The target is the endoribonuclease YbeY from Desulfobacterales.

Target sequence: MDQIQTTARELLNALDKAEAELSLVVTDDEHIAEINRQYLKRSGPTNVIAFPMGDPEFPEVQPELLGDVIISLQTAEKEAVDAGYPVAERFTELLIHGILHLLGYDHETNDADARQMAEKSRVLTDHLKKTNLPENPGQMIAPV

Starting nanobody, numbered sequentially like the target: EVQLVESGGGLVQAGGSLRLSCVASGIIVSYAPLAWYRQPPGNERDWVATIGFVSRKEADSVKGRFTVSRDNAKNTLYLQMNSLEPEDTATYYCWDRGNKIWGQGTLVTVSS

Computed backbone of the complex, before any changes:
């Protein structure tokens, strides 16, 4: 819990968003599948969903509370096992992905945006490795 | 088909209170990022408040006076408006960002 909150704060600081906040929801495949179906109109579970407070239809609306990141720990665990690396590392990758979506990065519209998002993810991952932050997935809302 | 129906508007004296409702169908309110906007006469729509999955935020212009909330059992989004001022006079709309659907609006008139 404290480690996830510390990681999220470090990521926001690295993104020059020291004043920003977000909420993090850690859940299971059943719950995230319902959110995926209702919000994104997609079948089945997914690894991470982002609910931005900002709206691209109204770009002047940019609250300091960036929104919600919702991660299925079940999917994160499965993906980590399938890929042969630690769950904590996969969880951190999903957290980075969710935060970048809250900030308006996108990987589904075109290749240039996808490359930009992927490069930013690598930079943030490298930043966290240099700080030696411990990784410990848990269930929490991460304001502040 | 997604529908949003606002109600609760009306004429109120300055300093008064109203609670607006936005009843949703075709979505489950607990899983939808929903917002309130308002359109003062002759002006563009202004953001009032947003509720996400667990996060909520009200615009600075109404902070401390307006509160966005929802009742999942009734599938309804609320806007509690206290300490109303004549500048709050507007048509208030519910917005579903995910489906890009507006409600029909409910008129609030605040007299001095």
């Amino acid at each position: 819990m404290d480690q996830i909150q510390t990681t999220a704060r470090e990521l926001l600081n690295a993104l020059d968003k020291a004043e920003a906040e977000l909420s993090l929801v850690v859940t299971d495949d059943e719950h995230i599948a319902e959110i995926n179906r209702q919000y994104l109109k997609r079948s089945g579970p997914t690894n991470v969903i982002a609910f931005p407070m900002g709206d691209p239809e109204f770009p002047e609306v940019q609250p300091e509370l960036l929104g919600d990141v919702i991660i299925s720990l079940q999917t994160a665990e499965k993906e980590a096992v399938d890929a042969g690396y630690p769950v904590a590392e996969r969880f951190t990758e999903l957290l980075i992905h969710g935060i970048l979506h809250l900030l308006g990065y996108d990987h589904e519209t075109n290749d240039a945006d996808a490359r930009q998002m992927a490069e930013k993810s690598r930079v943030l991952t490298d930043h966290l490795k240099k700080t030696n932050l411990p990784e410990n997935p848990g269930q929490m809302i991460a304001p502040v | 088909e997604v529908q949003l129906v606002e109600s609760g508007g009306g004429l109120v004296q300055a300093g008064g209170s109203l609670r607006l409702s936005c009843v949703a169908s075709g979505i489950i309110v607990s899983y939808a990022p929903l917002a309130w906007y308002r359109q003062p006469p002759g002006n563009e729509r202004d953001w009032v408040a947003t509720i996400g999955f667990v996060s909520r935020k009200e615009a600075d212009s109404v902070k401390g006076r307006f509160t966005v909330s929802r009742d999942n059992a009734k599938n309804t989004l609320y806007l509690q408006m206290n300490s109303l001022e004549p500048e709050d006079t507007a048509t208030y709309y519910c917005w579903d960002r995910g489906n890009k659907i507006w409600g029909q609006g409910t008129l609030v008139t605040v007299s001095s």

All structures and outcomes here come from computation, and none has been confirmed by experiment.

Problem: Say we engineer F53W and R56I into the binder's CDR2. Phe53 packs against target His31, Ile35, Phe51, Asp68 and Ile70, while Arg56 grazes Met53 and Leu65. Is the prediction a gain, a loss or no real change in binding?

Solution: A large loss, so the starting design remains the incumbent, the best so far. Trp53 trades target His31 for Val25, Ile56 finds no steady partner, and the backbone hydrogen bond to Asp68 disappears. The binder shifts, and either substitution could be responsible.

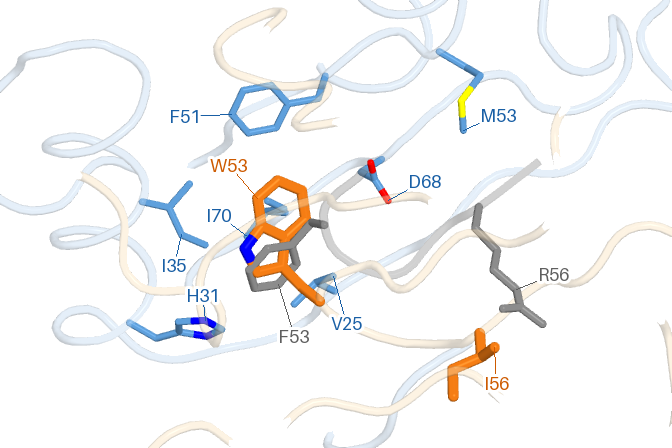
F53W and R56I near target His31, Phe51 and Asp68, with old side chains gray, new ones orange and target residues blue. Here and below, any dashes link polar atoms that lie close in one sampled model; only those that persist from model to model count as bonds in the text.

Problem: Binder Ile28 in CDR1 rests on target Gln38, and Gly52 in CDR2 brushes Phe51, Met53 and Asp68. Can you tell me whether predicted binding gets worse or better with I28L and G52R?

Solution: Much worse, most likely. Leu28 hardly reaches target Gln38, and Arg52 presses against Phe51 and Met53, greasy neighbours that may suit its charge poorly.

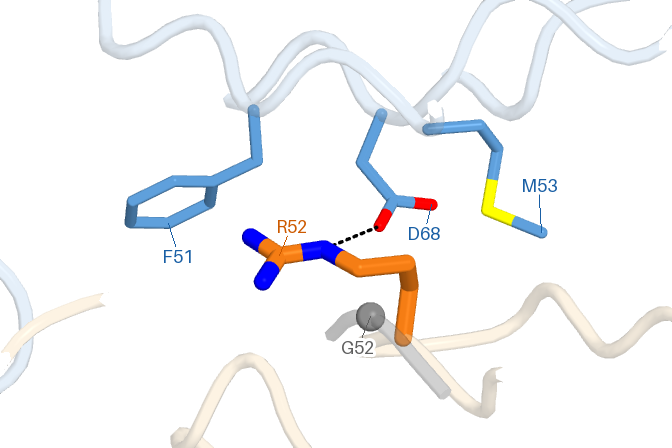
G52R beside target Phe51, Met53 and Asp68.

Problem: In CDR1, Ile28 contacts target Gln38 and Pro33 contacts Tyr39. Do I28N and P33A improve predicted binding?

Solution: Yes, and both enter the incumbent. Asn28 and Ala33 touch the target only lightly, so the contacts do not explain the gain.

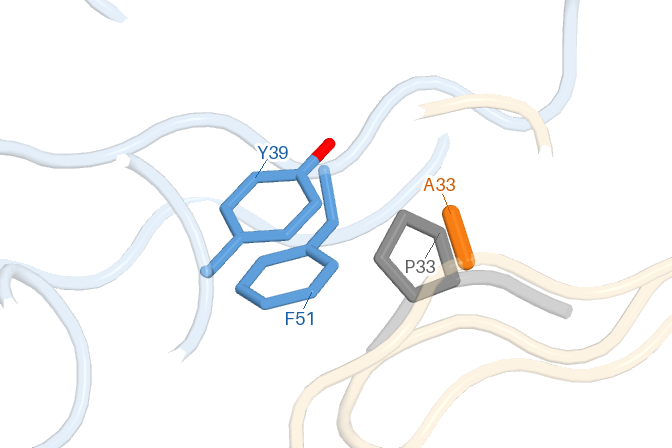
P33A beside target Tyr39 and Phe51.

Problem: Say we introduce A33G and S55L. Binder Ala33 skims target Tyr39 and Phe51, while Ser55 in CDR2 touches Met53, Leu65 and Gly67 and hydrogen-bonds to Asp68 through side chain and backbone. Predicted gain, loss or no real change?

Solution: A large loss. Gly33 only grazes target Tyr39, and Leu55 keeps Met53 and Leu65 but loses both bonds to Asp68. That lost anchoring is a plausible cause, though glycine may also loosen CDR1.

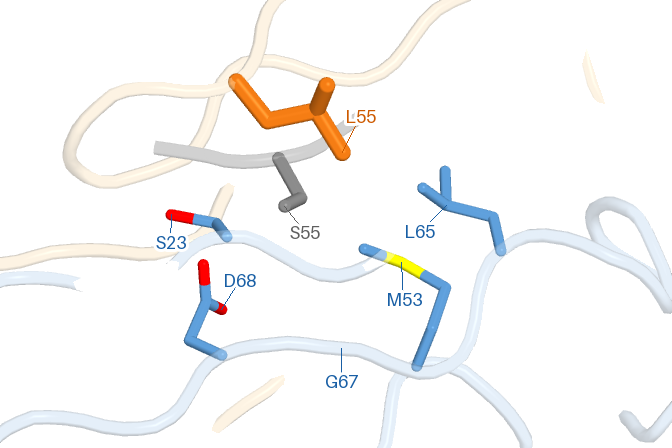
S55L among target Met53, Leu65 and Asp68.

Problem: Binder Phe53 sits in a largely hydrophobic target patch around Ile35, Phe51 and Ile70, and both it and Ser55 bond to Asp68. Is binding expected to get worse or better with F53S and S55K?

Solution: Much worse, most likely. No reliable binding arrangement emerges, so new contacts cannot be assigned. Removing the ring and the serine together probably undermines CDR2's hold.

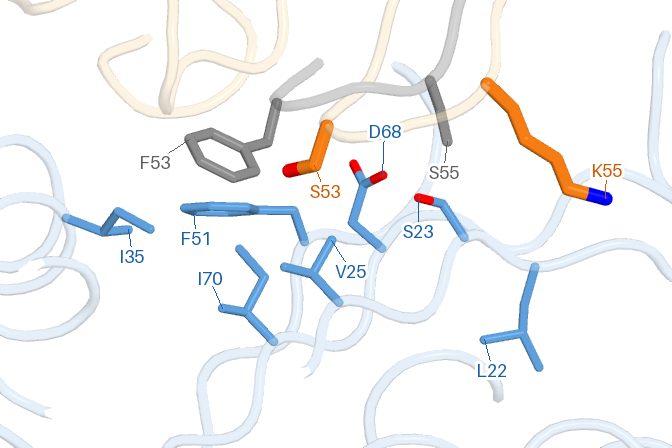
F53S and S55K near target Ile35, Phe51, Asp68 and Ile70.

Problem: In CDR2, Arg56 and Lys57 lightly touch target Met53 and Leu65, and Lys57 also grazes Pro63. Do R56I and K57Y improve modelled binding?

Solution: No, they make it far worse. Tyr57 leans on target Leu65, Ile56 has no lasting contact, and binder Phe53 loses its bond to Asp68. The binder shifts, as in the earlier step with R56I, which casts suspicion on that substitution without isolating it.

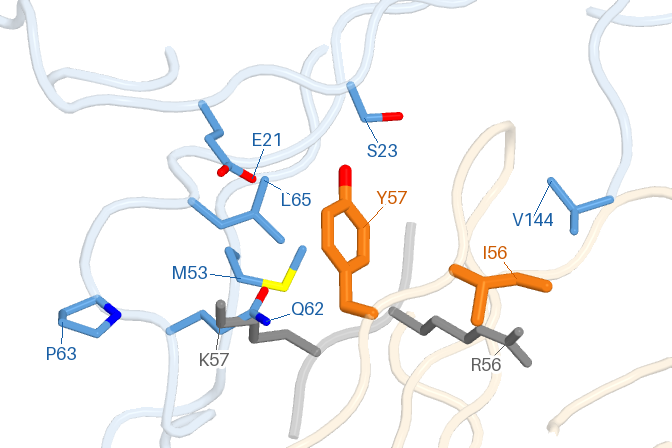
K57Y and R56I near target Met53, Pro63 and Leu65.

Problem: Say we make F53Y and R97K. Binder Phe53 lies against target His31 and the hydrophobic patch, while Arg97 in CDR3 bonds to the backbone from Pro52 to Gly54 and forms a salt bridge with Asp55. Computed gain, loss or no real change?

Solution: A gain, and both are carried forward. Tyr53 keeps most of the ring's packing and adds a hydrogen bond to target His31, while Lys97 still bonds to Pro52 and Gly54. The new hydroxyl may help, but the credit cannot be divided.

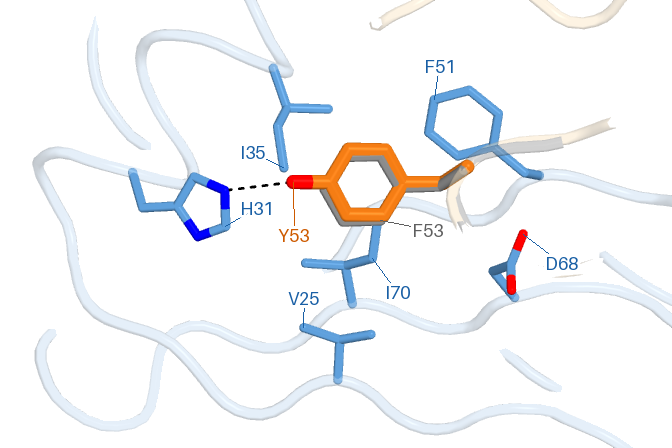
F53Y among target His31, Ile35, Phe51 and Ile70.

Problem: Binder Ala33 makes only glancing contact with target Tyr39 and Phe51. Does predicted binding get worse or better with A33Y?

Solution: Much worse, most likely. Tyr33 packs against target Tyr39, Phe51 and Met53, but binder Trp95 loses its hydrogen bond to Asp55 and Trp47 leaves Pro63. The ring seems to win local contact by disturbing the wider fit.

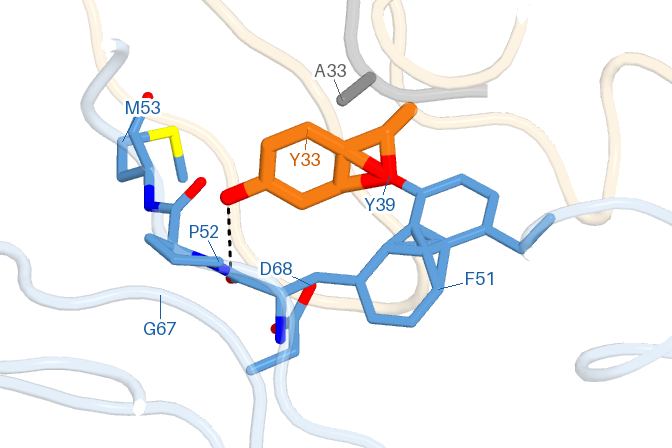
A33Y near target Tyr39, Phe51 and Met53.

Problem: Does A33W, at the same binder alanine beside target Tyr39 and Phe51, improve predicted binding?

Solution: No, it makes it far worse. Trp33 contacts target Tyr39 and bonds to the Pro52 backbone, while binder Lys97 loses its own bond there. Both aromatic results suggest that this position has little room.

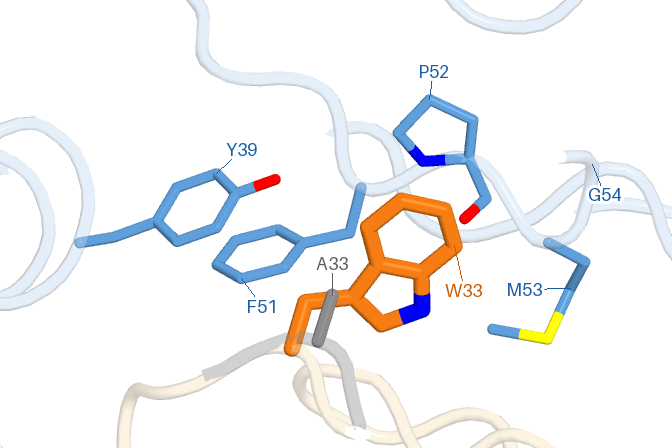
A33W near target Tyr39, Phe51 and Pro52.

Problem: Say we try S55R and K97N. Binder Ser55 bonds to target Asp68, and Lys97 touches Asp55 and bonds to the backbone of Pro52 and Gly54. Predicted gain, loss or no real change?

Solution: A loss. Arg55 gains a salt bridge to target Glu21 and bonds to Leu22 and Ser23, but holds Asp68 by backbone alone. Asn97 keeps the backbone bonds but leaves Asp55. Weaker ties to the two aspartates may outweigh the additions.

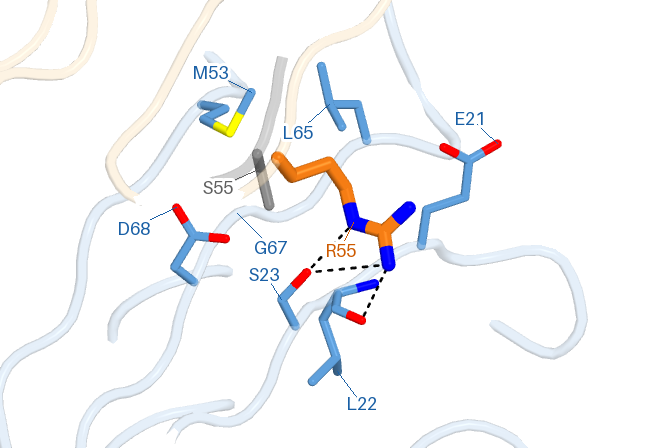
S55R near target Glu21, Ser23 and Asp68.

Problem: Tyr31 in CDR1 lies along a target helix at Glu34, Ile35 and Gln38, and Lys100 in CDR3 forms a salt bridge with Glu57. Is modelled binding worse or better with Y31F and K100S?

Solution: Worse, most likely. Phe31 keeps the same partners, while Ser100 offers target Glu57 only a hydrogen bond. Either the lost charge or the missing tyrosine hydroxyl could matter.

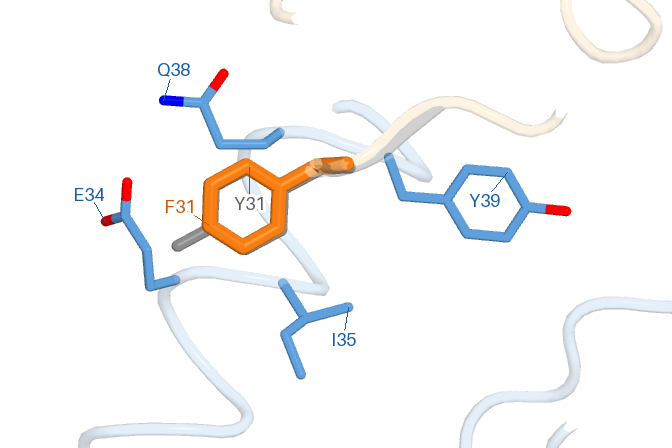
Y31F against target Glu34, Ile35 and Gln38.

Problem: Binder Asn28 grazes target Gln38, while Lys97 contacts Asp55 and bonds to the nearby backbone. Do N28L and K97W improve predicted binding?

Solution: No, they make it worse. Leu28 stays peripheral. Trp97 lies on target Met53, Gly54 and Asp55 without the backbone bonds, and binder Trp95 loses its bond to Asp55. This loop probably prefers a flexible, charged donor to a bulky ring.

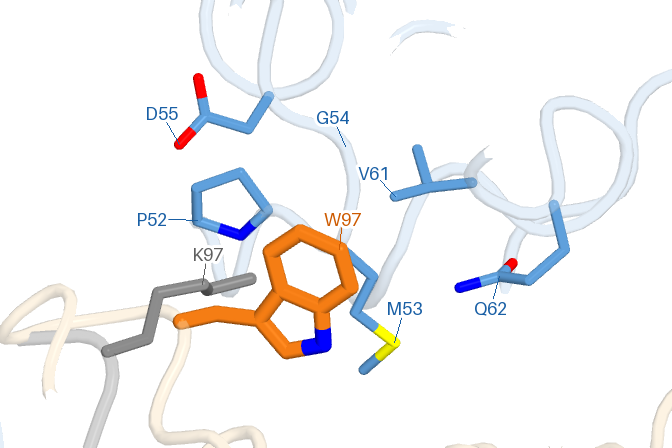
K97W near target Met53, Gly54 and Asp55.

Problem: Say we combine G52T and K100H. Binder Gly52 brushes target Phe51, Met53 and Asp68, and Lys100 pairs with Glu57. Computed gain, loss or no real change?

Solution: No real change, and the incumbent stays. Thr52 packs against target Phe51 and Met53 and bonds to Asp68, but binder Ser55 loses its backbone bond there, and His100 replaces the salt bridge with a hydrogen bond. These effects may cancel.

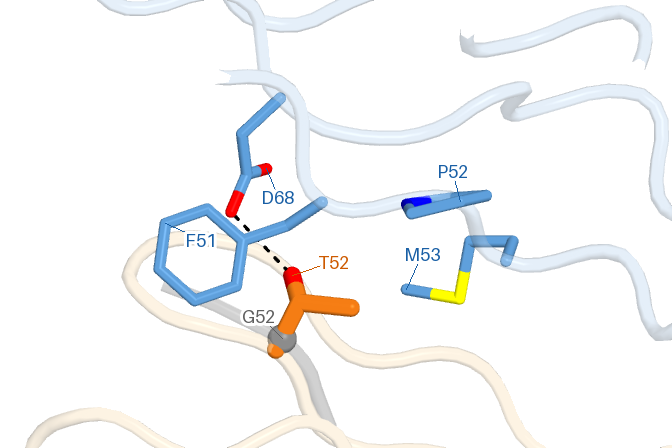
G52T beside target Phe51, Met53 and Asp68.

Problem: Binder Tyr31 covers target Glu34, Ile35 and Gln38. Can you tell me whether Y31A is predicted to bind worse or better?

Solution: Worse, most likely. Ala31 retains target Ile35 and Gln38 but misses Glu34, suggesting that the ring's broad coverage of the helix matters.

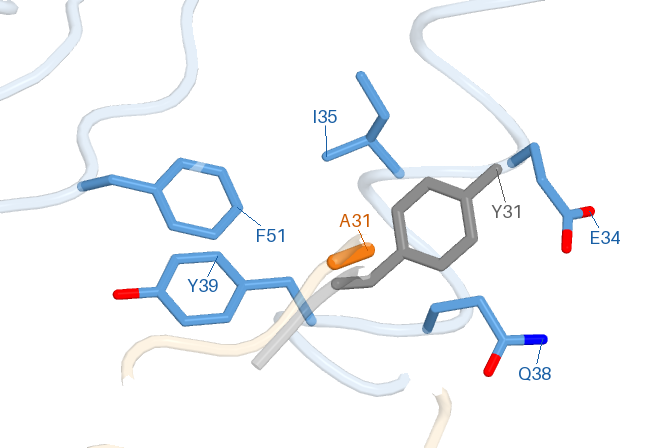
Y31A beside target Glu34, Ile35 and Gln38.

Problem: Binder Gly52 has no side chain and scarcely meets target Phe51, Met53 and Asp68. Does G52L improve predicted binding?

Solution: Yes, and it joins the incumbent. Leu52 packs against target Phe51, Pro52, Met53, Gly67 and Asp68, apparently filling a gap. It may suit this mostly nonpolar spot better than arginine or threonine, though neither was tried alone.

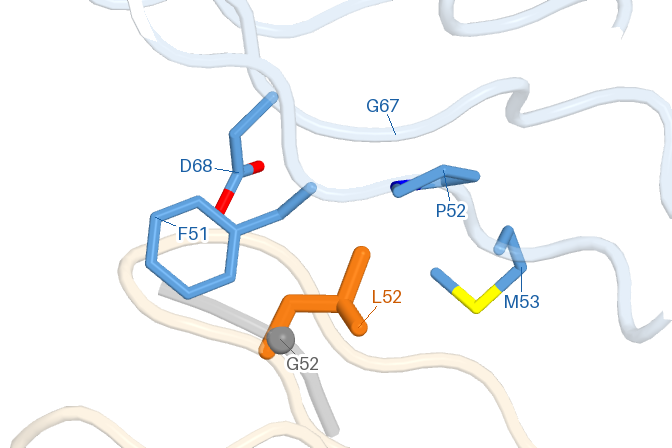
G52L among target Phe51, Pro52, Met53 and Asp68.

Problem: Say we add V54I and K97N. Val54 in CDR2 touches target Ser23 and bonds by backbone to Asp68, while Lys97 now bonds to the Met53 and Gly54 backbone and forms a salt bridge with Asp55. Predicted gain, loss or no real change?

Solution: A loss. Ile54 keeps its contacts and adds target Val25, but Asn97 barely reaches the loop, and binder Lys100 switches from Glu57 to Asp55. The shorter, uncharged residue at 97 is the likelier cause.

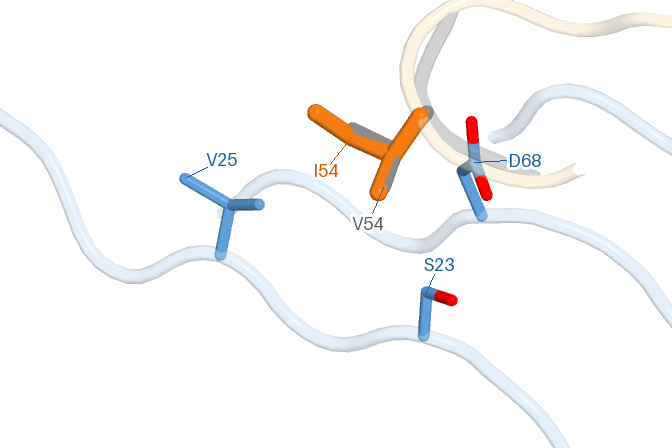
V54I near target Ser23, Val25 and Asp68.

Problem: Binder Tyr31 still rests on target Glu34, Ile35 and Gln38. Is binding expected to get worse or better with Y31N?

Solution: Worse, most likely. Asn31 holds only target Gln38, adding a backbone bond, and binder Tyr53 loses contact with His31. As with alanine, a smaller residue appears unable to replace the ring.

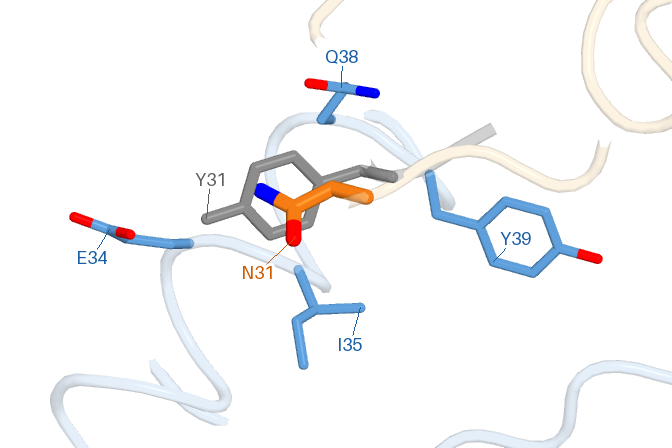
Y31N beside target Glu34, Ile35 and Gln38.

The best design carries I28N, P33A, G52L, F53Y and R97K. It has a confidently modelled interface and is predicted to bind far better than the start.

Final sequence: EVQLVESGGGLVQAGGSLRLSCVASGINVSYAALAWYRQPPGNERDWVATILYVSRKEADSVKGRFTVSRDNAKNTLYLQMNSLEPEDTATYYCWDKGNKIWGQGTLVTVSS

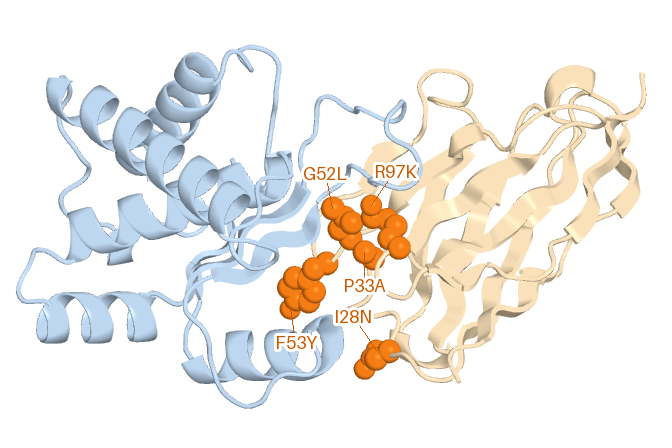
The final complex, with the target pale blue, the binder pale orange and side chains that differ from the start as orange spheres.

The predictions favor a binder centred on CDR2: leucine at 52 against target Phe51 and Met53, tyrosine at 53 on the hydrophobic patch with a bond to His31, and serine at 55 bonding to Ser23 and Asp68. The binder's backbone from 53 to 55 also holds Asp68. In CDR1, they favor tyrosine at 31 along the target helix and a small alanine at 33.

In CDR3, they favor lysines at 97 and 100 facing target Asp55 and Glu57. Binder Trp95, Tyr37 and Trp102 pack against target Phe58, and Trp47 against Val61 and Pro63, though none of these was varied.

The predictions argue most clearly against large rings at binder position 33 and small residues at 31. From paired substitutions, they also caution against charge at 52, replacing Ser55 or Arg56, and losing the positive charge at 97. Extra contacts often fail to help when existing hydrogen bonds are lost along the way.